# Design review of a minibinder against a COQ10 START domain protein

Target, a coenzyme Q-binding protein COQ10 START domain-containing protein from Verrucomicrobiota (possibly a single domain of it): MHKGNSIIMLAPKMAIFETAANLELWPQILPHYRFIKYLQRGDERNIVVMAATRSGIPISWTSEQIIDREKLEVRFHHLQAFTKGMRVVWTFDETPEGVLVEIVHDLDFRVPFLAPIADLIIGGFFIHHIASQTLRHMKKHLEAQAWRDNA

Starting design, a 65-residue minibinder: NESDEERRLERKGRRLERALRSDPDAVSDEAIAAAARDFDLPPEMTAKHYRRMARVLRRELRAAQ

Computed backbone of the complex, before any changes:
């Protein structure tokens, strides 16, 4: 499975990066997130339980989060549950139209898995939807903040 | 044997995925829910959650047509 989500945000790249890196903010600004619980917390590496919902269906997973301040990337590696082994990379690229924020999810399903149906359910129903909502609400929050700061 | 059963399950999954994408009304909620259970979903999902997921997925696939 390989899924990409992207959006253009009209906000400073560093503000976007810091918001994506600080998971403690996510339940406050992302309505589909129920909670974030740090199991280990450091400056650049965290182990976190992340809990979201779609259409009244609760889901949660445990991730290692790497905050790469040299490359300006936020990476996740799912450690348990139905998406164990998934790699997630957030990137932030300046363009003439604004900052391109991209989330890429990669997960290899093993044979004899129902890989085609797993991609539809896990990749389509859960992953793509949750990532799309995350980008949309983060954009709304950051652009509102950027507009106030320039006024 | 294991190899034959693995191939059978793979063909079933491909057939189900294609059916859902082309005609979601031809696929039962029970078939979708059964496939989802094979993915070791988070323990907070109940039988009601599987059925709700199946209904929402079908509705969205239908609307995308």

The site was largely hydrophobic. Binder helix 1 lay against the target's helical P116, I117 and L120. A binder loop spanning F39 to M45 reached from that surface to target F82 and the strand residues I57 to S60. Binder helix 3 covered target I57, F125 and F126. Salt bridges joined binder E44 to target R34 and binder E60 to target R54.

All structures and effects on binding described here were computed, not measured. Each trial mutated the baseline, the best design up to that point.

## Helix 1 and helix 3

Trial 1 changed E to F at position 10 and A to E at position 47. Predicted affinity rose, and both mutations entered the baseline. Binder E10 had only grazed target F113, whereas the new ring rested on F113 and P116. Position 47 had no steady contact either way, so the added hydrophobic packing was the likelier cause, though it was not isolated.

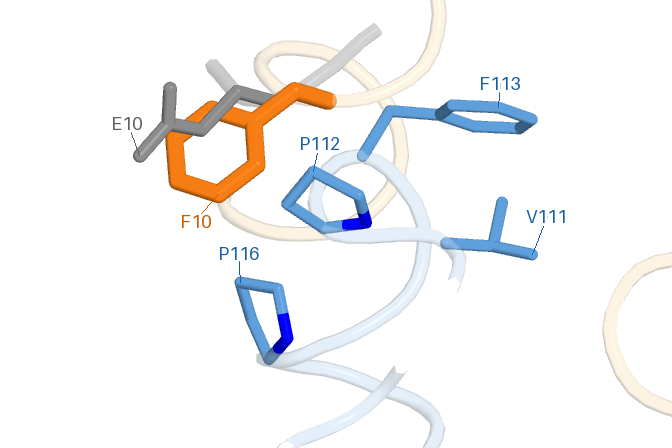
E to F at position 10 near target F113 and P116, with the old side chain in gray, the new one in orange and target residues in blue. Each close-up shows one of several predicted models, with close polar atoms joined by dashes; the text counts only contacts that most of the models share.

Trial 2 combined D to L at position 40 with M to R at position 53, and predicted affinity fell sharply. The variant could not be placed reliably on the target. Binder D40 had brushed target A81 and F82, while M53 had sat among target I57, F125 and F126. Burying a charge in that nonpolar cluster was plausibly costly, but the loop mutation may have contributed.

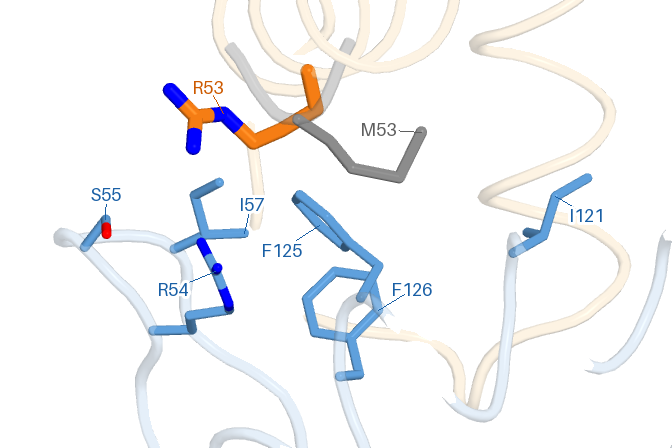
M to R at position 53, with target I57, F125 and F126.

In trial 3, E to I at position 17 lowered predicted affinity. Isoleucine met the same target residues as glutamate, P116, I117 and L120, but binder L20 lost target L120 and binder F39 lost target I122. The branched side chain may have shifted the neighboring packing, despite suiting the surface chemically.

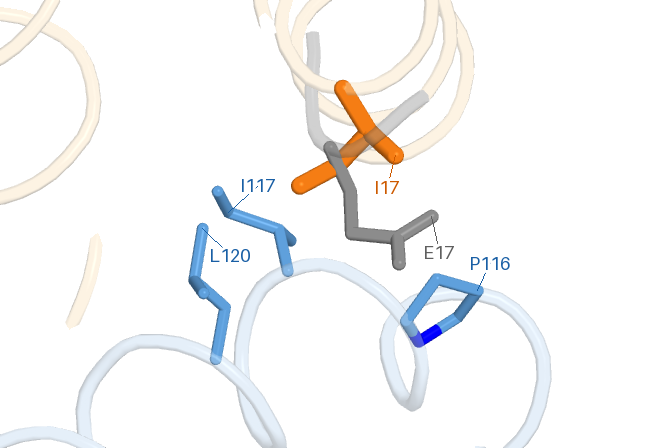
E to I at position 17, with target P116, I117 and L120.

Trial 4 paired F to R at position 10 with L to A at position 57. Predicted affinity fell steeply, and no dependable binding mode emerged. The pair removed both the ring that had covered target F113 and P116 and the leucine that had met target F125. This trial alone could not separate the two losses.

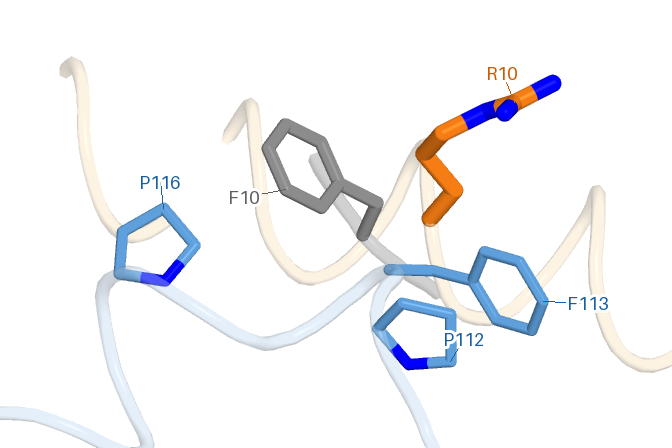
F to R at position 10, with target P112, F113 and P116.

Trial 5 changed H to L at position 49, M to F at position 53 and L to M at position 57, bringing a large fall in predicted affinity. The binder's placement became uncertain. Together, the original helix 3 residues had covered target I57, P58, F125 and F126. Every replacement was hydrophobic, which suggested that this face also depended on side-chain shape.

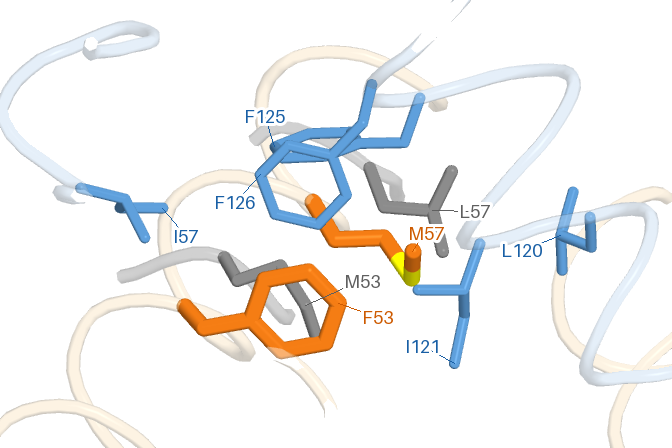
M to F at position 53 and L to M at position 57, with target I57, F125 and F126.

## The loop and the flanking helices

Trial 6 changed L to V at position 9, F to R at position 10 and L to F at position 41. Predicted affinity rose, and all three were carried forward. Binder positions 9 and 10 gave up their packing against target F113, and binder P42 lost target I59. However, binder F41 kept the leucine's contact with target F82 and reached F126 too, while binder V56 gained target S55. A ring bridging two target aromatics was a plausible, unisolated source of the gain. Because R10 was tolerated here, position 57 became the stronger suspect in trial 4.

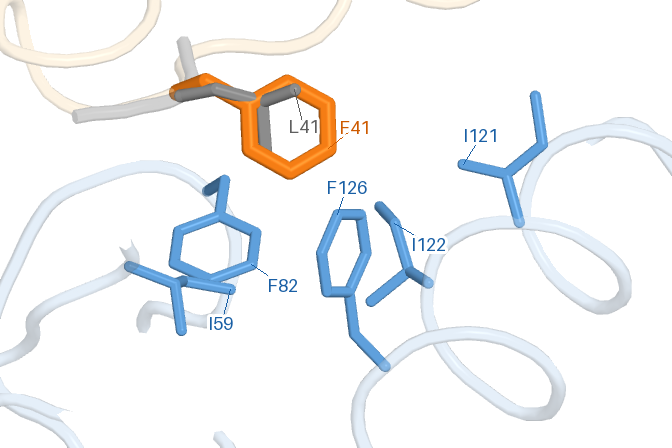
L to F at position 41, with target I59, F82 and F126.

With E to A at position 17 in trial 7, predicted affinity fell. Alanine still touched target P116 and I117 but no longer reached L120. Glutamate's longer side chain may have supplied useful packing while leaving its charge in solvent.

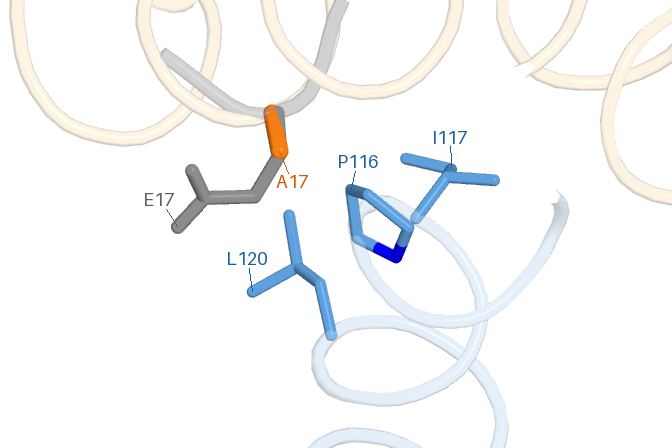
E to A at position 17, with target P116, I117 and L120.

Trial 8 changed D to V at position 40, E to V at position 44 and L to I at position 57. Predicted affinity fell greatly, leaving no trustworthy model of the complex. Binder D40 had shared a backbone hydrogen bond with target F82, and binder L57 had met target F125. Valine could not reproduce binder E44's salt bridge to target R34 or its hydrogen bond to S60. All three replacements also branched close to the backbone, so any might have strained the fit.

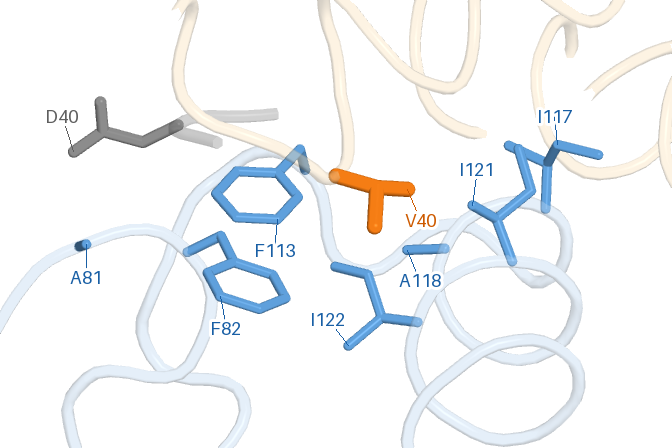
D to V at position 40 near target A81 and F82, with the variant superimposed on the earlier design's pose.

Trial 9 made one mutation, L to V at position 57, and predicted affinity fell sharply. Valine still contacted target F125, but binder M53 lost target I57, and binder E17 lost target I117 and L120. Leucine's reach and shape apparently helped seat both helices, which fitted the earlier falls involving this position.

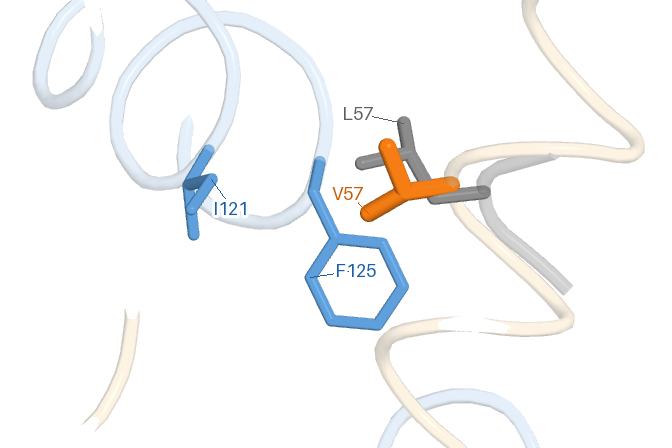
L to V at position 57, with target I121 and F125.

## Helix 1 along the target's helical surface

In trial 10, G to M at position 13 left predicted affinity about level, and the baseline stood. Glycine had scarcely reached the target, whereas methionine lay against L114, P116 and I117. Binder R10 gained a hydrogen bond to the backbone of target P112, and binder R21 a salt bridge to target D119. Helix 3, however, lost contacts with target S55 and L120, possibly offsetting those gains.

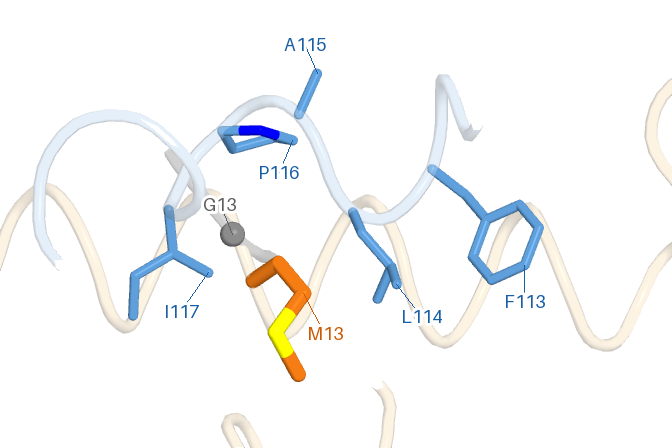
G to M at position 13, with target L114, P116 and I117.

Trial 11 changed G to L at position 13, E to A at position 17 and A to S at position 26. Predicted affinity hardly moved, and none was kept. Binder L13 covered target L114, P116 and I117, while binder A17 retained only I117 and position 26 stayed out of steady contact. Binder R21 again paired with target D119, and binder L61 lost target L120. The added packing may have compensated for the alanine, which had been costly alone.

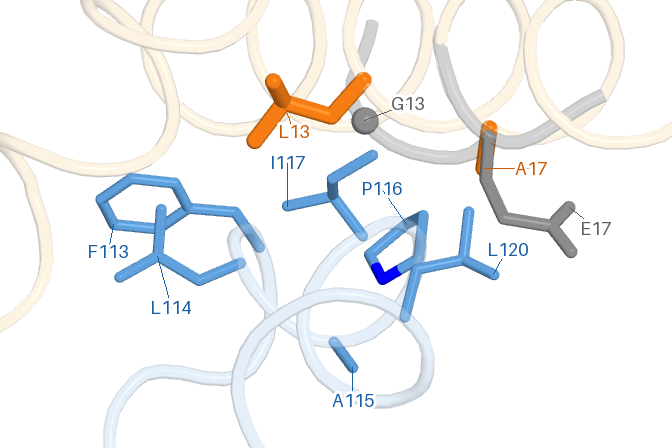
E to A at position 17 and G to L at position 13, with target L114, P116, I117 and L120.

## Around the target's F82, F125 and F126

Trial 12 changed E to I at position 6, E to I at position 17 and D to F at position 40, and predicted affinity fell. Position 6 moved from target P112 to F113, and position 17 lost target L120. Binder F40 reached target I59, F82, I122 and F126, but the backbone hydrogen bond to F82 disappeared and binder F41 lost F126. The adjacent rings may have competed for one pocket, although isoleucine at position 17 had already been unfavorable alone.

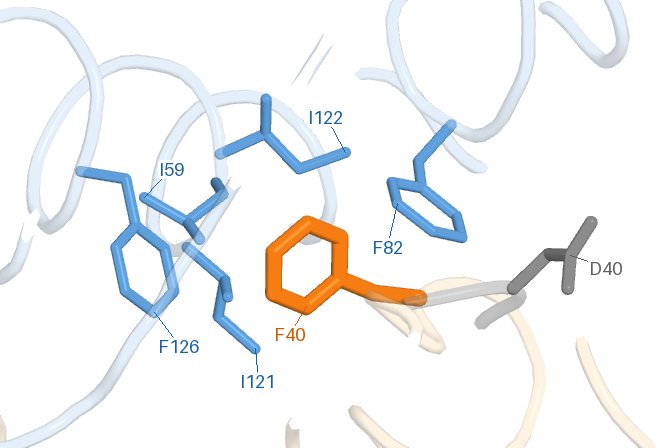
D to F at position 40 near target I59, F82 and F126, with the old binder superimposed on the new pose.

Trial 13 combined F to L at position 41, H to L at position 49 and L to A at position 57. A large fall in predicted affinity followed, with no reliable placement of the binder. The replaced residues had contacted target F82 and F126, I57 and P58, and F125, respectively. Given trial 9, shortening binder L57 might have been enough to explain it.

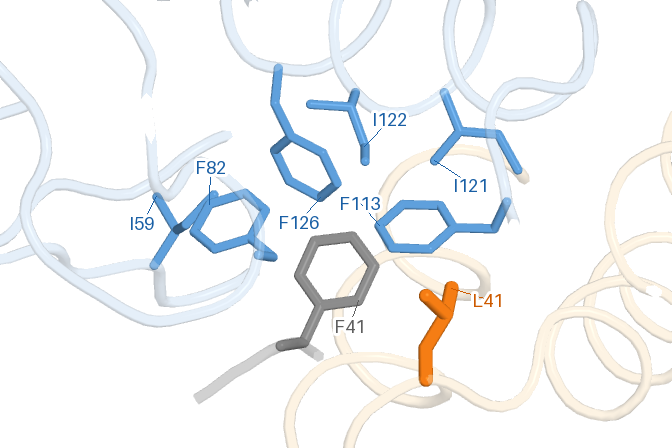
F to L at position 41 near target F82 and F126, with the variant superimposed on the earlier design's pose.

Trial 14 changed E to L at position 17, M to F at position 45 and M to I at position 53, and predicted affinity fell far below the baseline. Binder F45 added target I59, but position 17 lost target I117 and position 53 lost target I121. Binder E44 also lost its salt bridge, and binder P42 left target F82. Replacing flexible methionines with stiffer shapes may have displaced the loop, though no single mutation could be blamed.

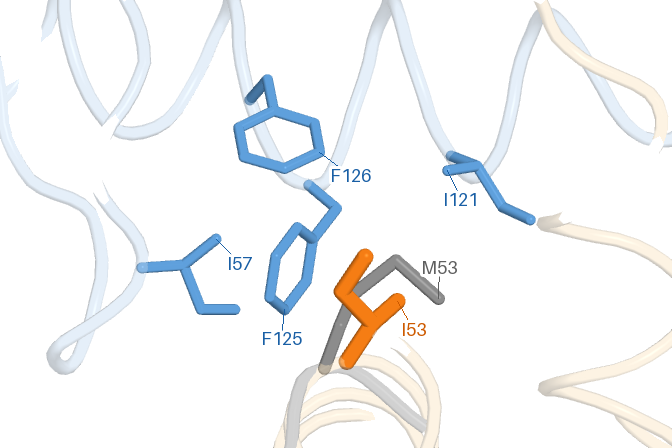
M to I at position 53, with target I57, I121, F125 and F126.

## The rim near the target's L114

Trial 15 paired G to L at position 13 with R to Q at position 21. Predicted affinity was essentially unchanged, so the baseline remained. The leucine packed against target L114 and I117, the glutamine only skimmed target L120, and binder E17 lost its contact with L120. Once more, a variant with a larger residue at position 13 brought no net benefit.

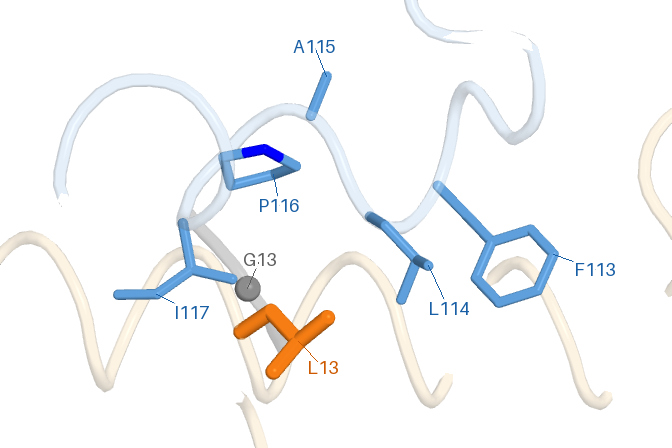
G to L at position 13, with target L114, P116 and I117.

In trial 16, D to S at position 38 raised predicted affinity, and the mutation was kept. The aspartate, in binder helix 2, had made no steady contact, and serine only brushed target L114. The contacts did not explain the gain, though removing a charge beside a hydrophobic surface may have helped.

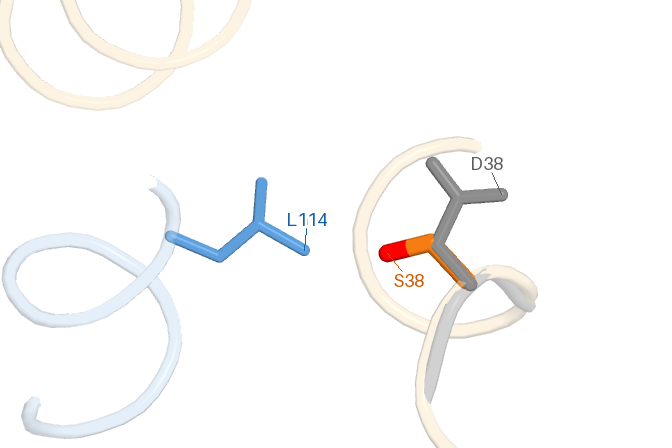
D to S at position 38, with target L114.

## The whole interface

The best design came from trial 16, with predicted affinity far above that of the start and a confidently modelled interface. It carried V9, R10, S38, F41 and E47.

Final design: NESDEERRVRRKGRRLERALRSDPDAVSDEAIAAAARSFDFPPEMTEKHYRRMARVLRRELRAAQ

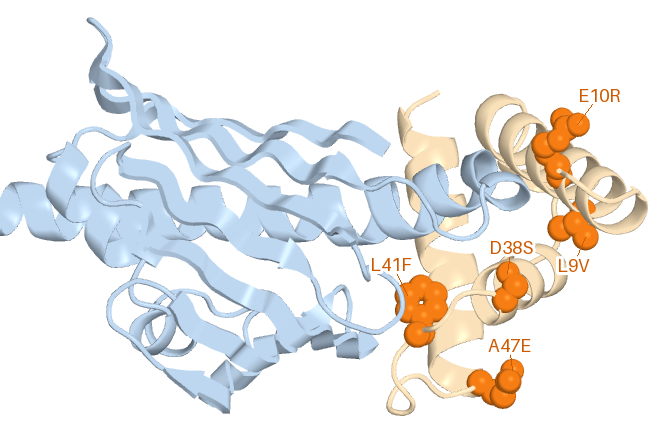
The final complex, with the target in pale blue, the binder in pale orange and side chains that differ from the start as orange spheres.

The predictions favored a closely fitted hydrophobic core. Leucine at binder position 57, against target F125, had the clearest support: every variant replacing it fell sharply in predicted affinity, including valine alone. Flexible methionine at position 53, among target I57, F125 and F126, and phenylalanine at position 41, between target F82 and F126, were also preferred, though only combined mutations tested them. Binder F39 covered much of the target's helical surface but was never varied.

Around that core, the predictions favored glutamate over alanine or isoleucine at binder position 17, and small, neutral serine over aspartate at position 38. The best model also kept binder H49 against target I57 and P58, the backbone hydrogen bond from binder D40 to target F82, and the salt bridges from binder E44 and E60 to target R34 and R54. None of these was tested alone.

The results argued against shortening or reshaping binder L57 and, less directly, against a charge at position 53 or hydrophobic replacements at positions 40, 44 and 49. Extra contacts, such as those at position 13, did not raise predicted affinity in themselves, perhaps because existing ones were lost in exchange.